Minibinder recognition of ribosomal protein uL24

The target is uL24, a protein of the large ribosomal subunit, from Sorangium cellulosum.

Target sequence: MKRLRVGDLVQVISGKEEGKQGRITKILADEDRVVVEGLNTVTRHQRPTPRNQEGGKITKEAPIHASKVMPVDPATGKPTRVKVRVGEDGKKTRVGKSGSAIGVG

The site lies mainly on strands and loops. Target residues L28, V42, A62 and P63 offer a nonpolar surface, accompanied by basic R33, R44, K60 and K68, acidic E31, and histidines H45 and H65. All structures and binding effects described here are inferred by computation, not measured.

The starting binder has 84 residues: GPGGPMDPEGAKLYEEYLAQAKALLAKAKAAMKKKDKKAADKFLDEAGDFVYRMEILGEDDPDYMRQAKYYYAEVRRLKAILKQ

Modelled complex:
């Protein structure tokens, strides 16, 4: 799972949401799954309760298996495999196929 | 199904996801008997997808949540066996 981090932009590469993009909001490392904002949603209605008399519609993202997503290369806008580049100062950077850094700016 | 505050449409959808998760678990077990690890792993991942949807739909209903956690644990147990 170290190829993916919270905040990474990813694209779904298989399944019903193939082609859609979103940012990772949570990683379930033990299960090889990620939660991606706006993708794989489930909607339920919460009935009114004494605590919340209005009730309402609740929408949440279900986790997606990590094999179904790829990070997006910021230089190309396309999904890419991730490599680790070690700079002269020893810092490790995740990079896409283009050589551009993967991650939040 | 179990008692609680889930609306009828949500309960119907939960039962549909439950049925699909159970069918996929059965397919995973059959594939494991045939030693087809790739097929078994795929069926378990698909079952897990439905179990997560069950958890979201039933999270405010203790009976549905208990059932969803049971099937989550079963998926995890079988995945662990495949990794050995």
């Amino acid at each position: 799972m170290k190829r993916l981090r919270v905040g990474d932009l990813v694209q779904v590469i298989s399944g019903k949401e193939e082609g859609k993009q979103g940012r990772i909001t949570k990683i379930l490392a033990d299960e090889d799954r990620v939660v991606v904002e706006g993708l794989n949603t489930v909607t339920r209605h919460q009935r009114p309760t004494p605590r919340n008399q209005e009730g309402g519609k609740i929408t949440k993202e279900a986790p997606i298996h990590a094999s179904k997503v790829m990070p997006v290369d910021p230089a190309t806008g396309k999904p890419t495999r991730v490599k680790v580049r070690v700079g002269e100062d020893g810092k490790k950077t995740r990079v896409g196929k283009s050589g551009s850094a993967i991650g939040v700016g | 199904g179990p008692g609680g505050p889930m609306d009828p449409e949500g309960a119907k959808l939960y039962e549909e996801y439950l049925a699909q998760a159970k069918a996929l678990l059965a397919k995973a077990k059959a594939a494991m008997k045939k030693k087809d690890k790739k097929a078994a792993d795929k069926f378990l991942d698909e079952a897990g997808d439905f179990v997560y949807r069950m958890e979201i739909l039933g999270e405010d209903d203790p009976d549905y949540m208990r059932q969803a956690k049971y099937y989550y644990a079963e998926v995890r147990r079988l995945k662990a066996i495949l990794k050995q």

Its second helix lays Y52, I56 and L57 against the nonpolar surface and carries D49, which forms salt bridges with target R33 and K68. In the following binder loop, E59 and D60 pair with target R44, while Y72 and R76 of the third helix meet target E31. Mutations always refer to the binder. Each variant is made from and compared with the current lead, initially this starting design.

1. The combination L57M, D60N and R76N is predicted to be strongly deleterious. In the lead, L57 rests on target V42 and R44, D60 pairs with that arginine, and R76 hydrogen-bonds to the backbone of target D30. Neutral asparagine cannot preserve the salt bridge, which may contribute, but the variant has no reliable binding geometry to examine.

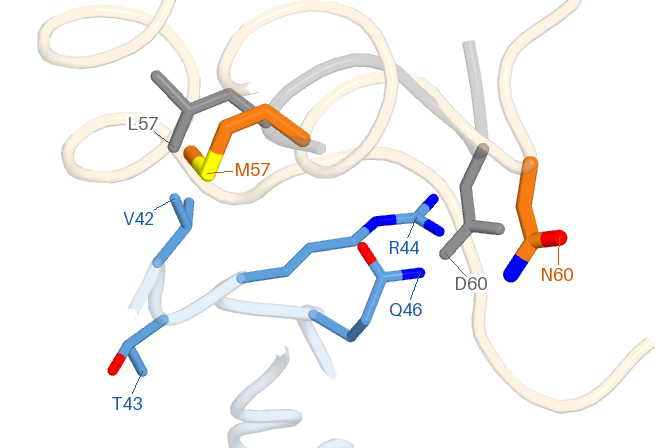
Binder mutations L57M and D60N beside target V42, T43, R44 and Q46, with old side chains gray, new ones orange and target residues blue. In every panel, a dashed line is a polar contact in that particular model; only those that persist from model to model count as bonds in the text.

2. With P5E and G48D, the binder is much less likely to bind, by the model, and cannot be placed with confidence. Its loop residue P5 originally grazes target R47, and G48 in the second helix grazes target R33. Acids near arginines might seem attractive, but there may be no room for a side chain where the glycine sits.

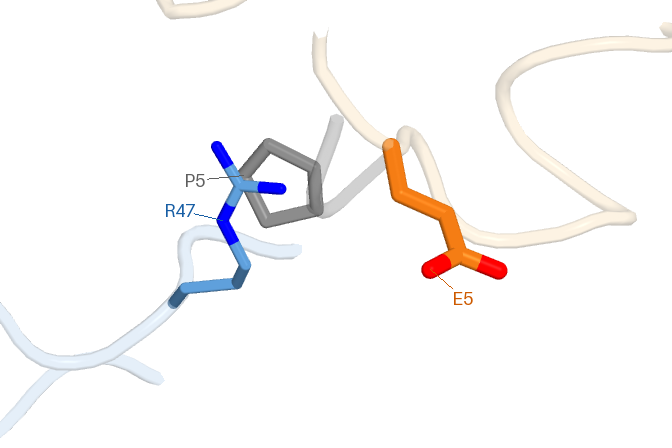
Binder mutation P5E near target R47.

3. D7E and L57K make the modelled interaction much weaker, leaving no dependable complex. D7 lies in a binder loop at the edge of target H45, and glutamate preserves its charge. Lysine is the more drastic change, plausibly because it replaces leucine's nonpolar contact with target V42 and R44 by a positive charge beside the arginine.

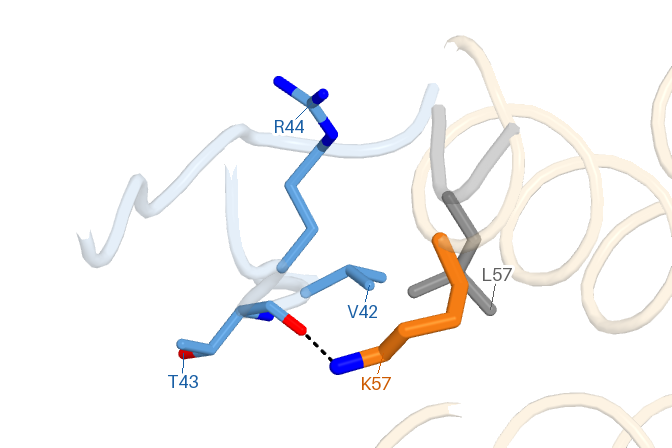
Binder mutation L57K with target V42, T43 and R44.

4. Together, P5Q, L57Y and Y72N are predicted to be highly deleterious. Tyrosine adds bulk where leucine meets target V42 and R44, and asparagine may be too short to keep the third helix's hydrogen bond to target E31. Both explanations rest on the lead's contacts, since the variant's placement is uncertain.

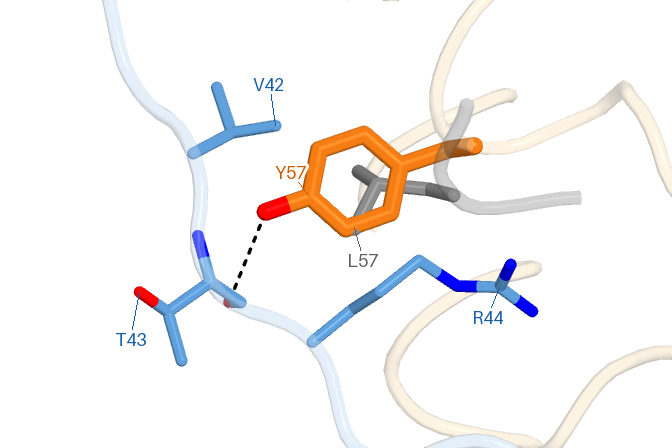
Binder mutation L57Y beside target V42, T43 and R44.

5. The variant carrying Y52I and I56H is less likely to bind, by the model. Binder I52 still touches target R33 and P63, but loses tyrosine's contact with target L28 and hydrogen bond to target E31. Binder H56 stays on the nonpolar surface without the backbone hydrogen bond to target R44. The binder shifts, gaining contacts at target H45 and Q46 that apparently cannot offset its losses, which include the salt bridge from D49 to target R33.

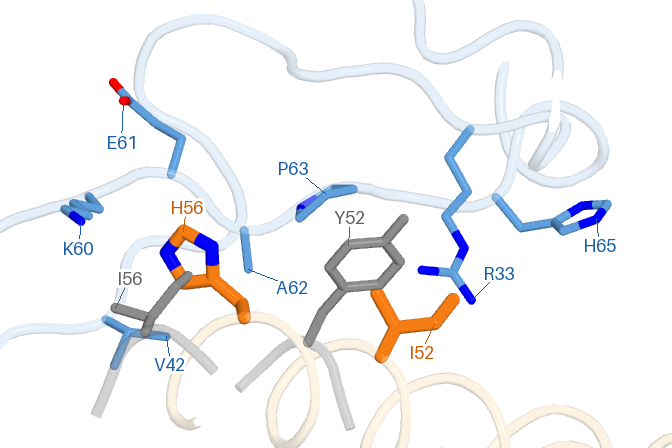
Binder mutations I56H and Y52I among target R33, V42, K60, A62 and P63.

6. When L57T, E59Y and D60E are combined, the modelled interaction gets far weaker and no clear binding mode emerges. All three positions contact target R44 in the lead. Tyrosine removes the charge that E59 offers to target R44 and K60, threonine supplies less nonpolar surface than leucine, and glutamate lengthens the remaining acid. The damage may be cumulative.

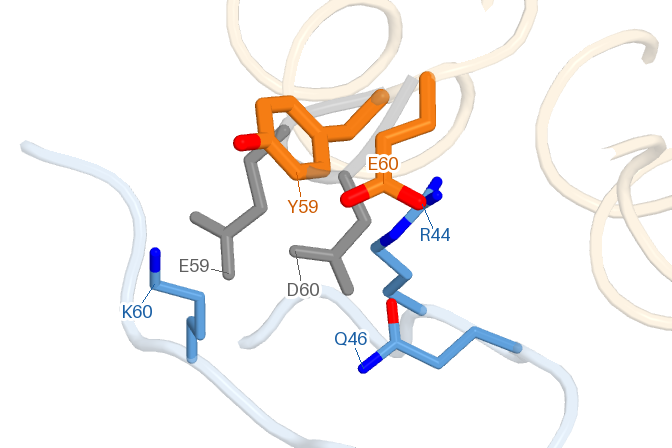
Binder mutations E59Y and D60E with target R44, Q46 and K60.

7. D45L, I56V and E59K leave the binder much less likely to bind, by the model, with its orientation unresolved. Lysine reverses a charge that pairs with target R44 and K60, making repulsion a reasonable suspect. However, valine also trims the side chain lying on target V42 and A62, and the effect of leucine beside target H65 cannot be separated.

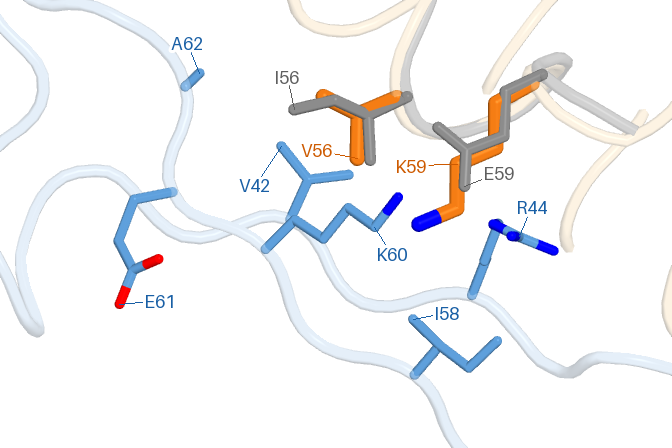
Binder mutations I56V and E59K, overlaid on the earlier design's pose, near target V42, R44, K60 and A62.

8. P5N, K12E and D45I are jointly predicted to be beneficial. The contacts do not explain why: binder residue 5 still skims target R47, residue 12 has no lasting partner, and residue 45 keeps its backbone hydrogen bond to target R33 and its contact with target H65. Isoleucine may suit the histidine ring or the helix better than aspartate, and K12E may complement the target's positive charge from a distance. This variant becomes the current lead, with all three mutations carried forward.

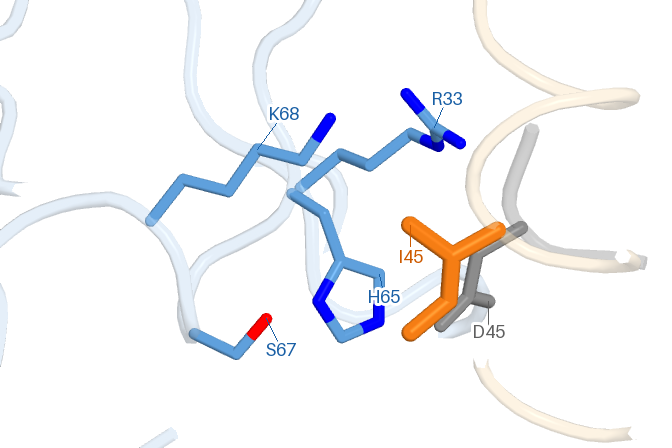
Binder mutation D45I with target R33, H65, S67 and K68.

9. Introducing N5H and I56N greatly weakens the modelled interaction. Binder residue 5 remains peripheral, now brushing target H45 instead of R47. Binder N56 still meets target V42 and A62 and adds a hydrogen bond to the backbone of target E61, but loses contact with target K60. The new bond probably fails to repay the cost of taking an amide out of water onto a nonpolar surface.

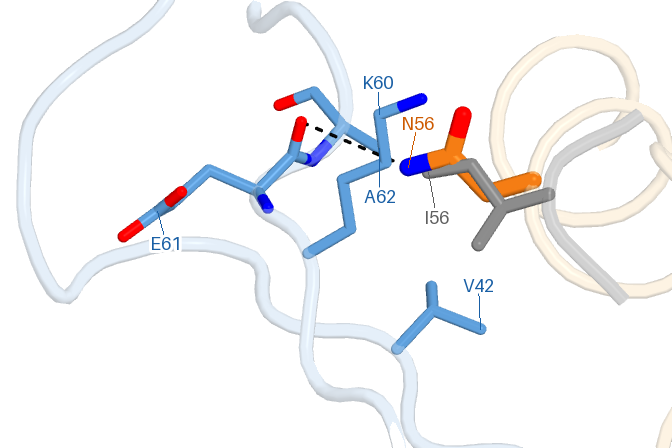
Binder mutation I56N with target V42, K60, E61 and A62.

10. For N5E with L57Y, the prediction is strongly deleterious. Binder residue 5 stays in marginal contact with target R47, while Y57 retains leucine's partners, target V42 and R44, and adds a hydrogen bond to the backbone of target T43. These contacts do not account for the decline, although the larger ring may fit less comfortably.

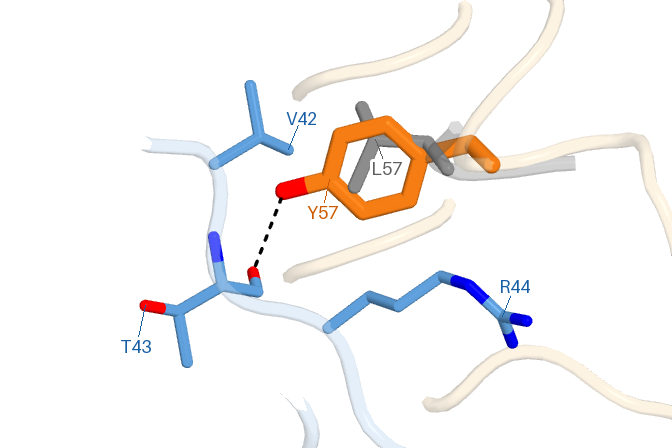
Binder mutation L57Y near target V42, T43 and R44.

11. D7Q and Y52W together are predicted to be neutral. Binder Q7 keeps the contact with target H45 and also reaches target R47. Tryptophan covers target L28, R33 and P63 as tyrosine does, suggesting that this position accepts another large aromatic ring. Neither mutation is carried forward.

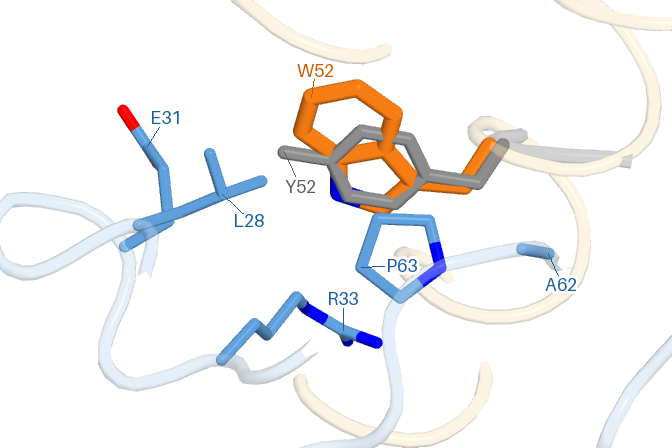
Binder mutation Y52W among target L28, E31, R33, A62 and P63.

12. A binder bearing D60Y and K79L is far less likely to bind, by the model. Its Y60 lies against target R44 and Q46 without the former salt bridge, and L79 gives up a faint contact with target H65. Packing is also lost between binder E59 and target R44, and between binder Y52 and target L28. Surface contact seems a poor substitute for charge pairing here.

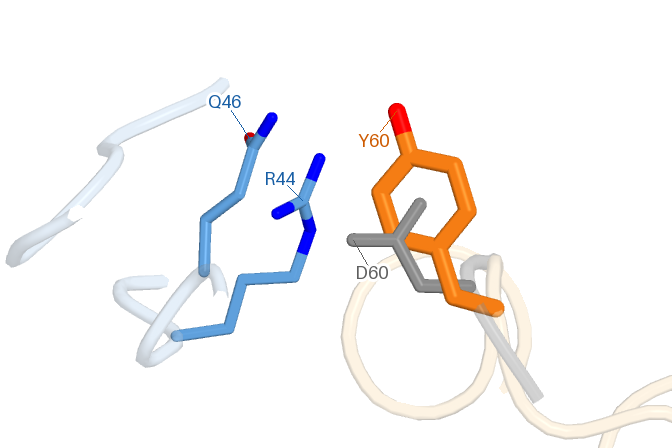
Binder mutation D60Y beside target R44 and Q46.

13. With D49Q and L57F, the modelled interaction becomes much weaker, and no trustworthy arrangement is found. Glutamine cannot reproduce aspartate's salt bridges to target R33 and K68, while phenylalanine brings a rigid ring to leucine's place on target V42 and R44. Either change, or both, could unseat the second helix.

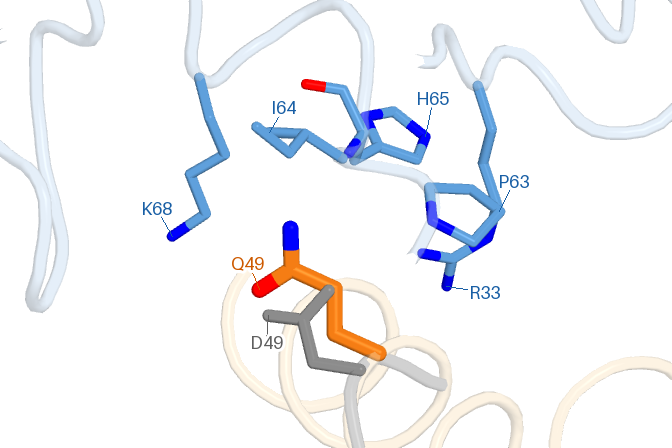
Binder mutation D49Q with target R33, P63, I64, H65 and K68.

14. The set I45H, R53S and K79T is predicted to be severely deleterious. The binder's new histidine adds hydrogen bonds to target H65 and S67, while T79 has no persistent contact. Serine loses arginine's hydrogen bond to target N40 and scarcely reaches target V42. The long binder R53 may therefore be useful despite the site's positive charge, although its contribution is not isolated.

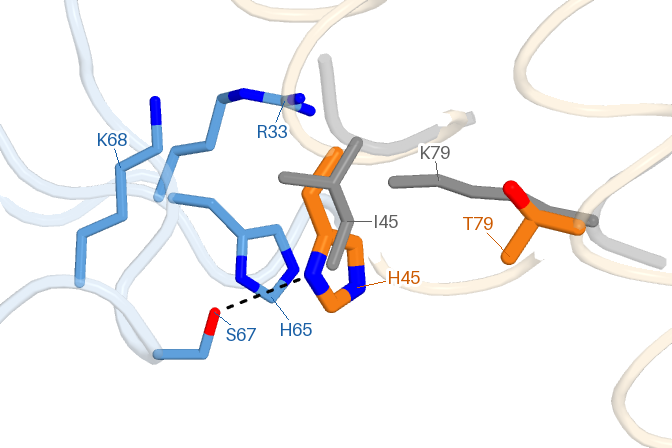
Binder mutations I45H and K79T near target R33, H65, S67 and K68.

15. With G10D and Y72H, the modelled interaction gets stronger. Where glycine in the first helix has no stable contact, binder D10 lies against target R44 and H45 and hydrogen-bonds to both the backbone and side chain of that histidine. Binder H72 keeps the hydrogen bond to target E31 but not tyrosine's packing, so the aspartate seems the likelier contributor, though neither is tested alone. Both mutations pass into the current lead.

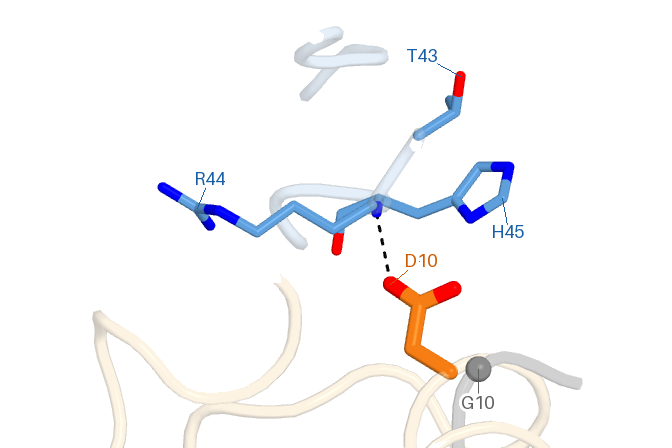
Binder mutation G10D beside target T43, R44 and H45.

16. D10N, L57Y and H72R make binding less likely, by the model. Binder N10 keeps the hydrogen bond to the backbone of target H45 but loses the one to its side chain, along with the contact with target R44. Binder residues 72 and 52 both cease to hydrogen-bond to target E31. The bond from Y57 to the backbone of target T43 reappears, but seemingly does not compensate.

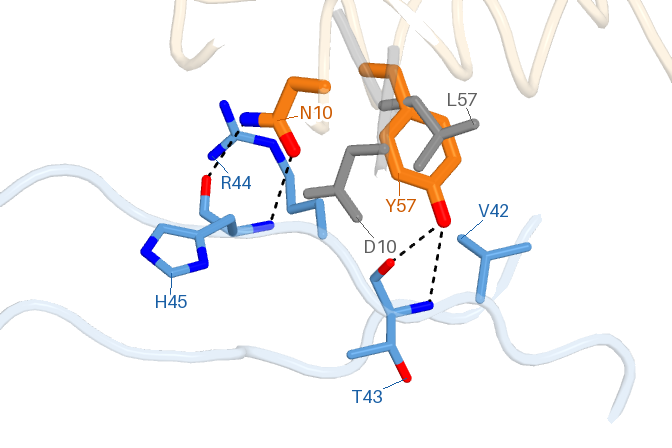
Binder mutations L57Y and D10N with target V42, T43, R44 and H45.

17. The pairing of D10R and R76Y is predicted to be deleterious. Binder R10 abandons the hydrogen bonds to target H45 and puts positive charge beside target R44, which loses its contact with binder L57. Tyrosine touches target E31 but cannot replace arginine's salt bridge. Poorer charge complementarity at both positions is a plausible cause.

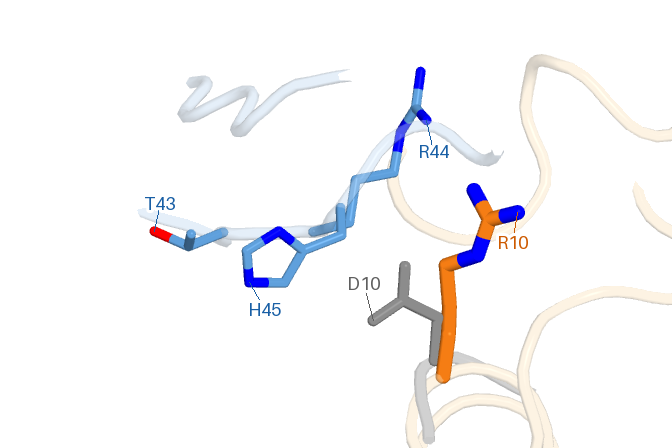
Binder mutation D10R near target T43, R44 and H45.

The best design overall is variant 15, which carries P5N, G10D, K12E, D45I and Y72H. Its interface is confidently modelled, and it is predicted to be much more likely to bind than the starting design.

Final sequence: GPGGNMDPEDAELYEEYLAQAKALLAKAKAAMKKKDKKAADKFLIEAGDFVYRMEILGEDDPDYMRQAKYYHAEVRRLKAILKQ

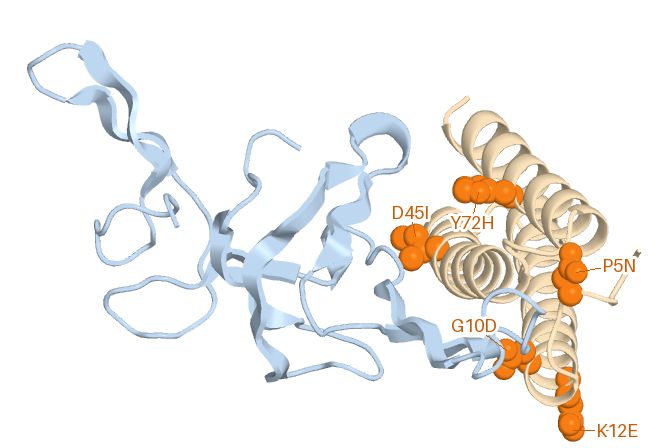
The final complex, with the target pale blue, the binder pale orange and side chains that differ from the start as orange spheres.

The predictions favor a helix that covers the target's nonpolar surface, with a large aromatic at binder position 52, isoleucine at 56 and leucine at 57. Isoleucine at binder position 45 beside target H65, and arginine at 53 reaching target N40, complete that face. Around it, they favor acids facing basic or hydrogen-bonding groups: D49 for target R33 and K68, E59 and D60 for target R44, and D10 for target H45. Target E31 is matched by a hydrogen-bonding residue at binder position 72 and a positive charge at 76.

Because every variant combines mutations, these preferences remain inferences. The predictions argue against positive charge near target R44, removal of the salt-bridging acids, polar side chains at binder position 56, and replacement of binder L57. An extra hydrogen bond appears to be a poor trade when it costs nonpolar fit or charge pairing.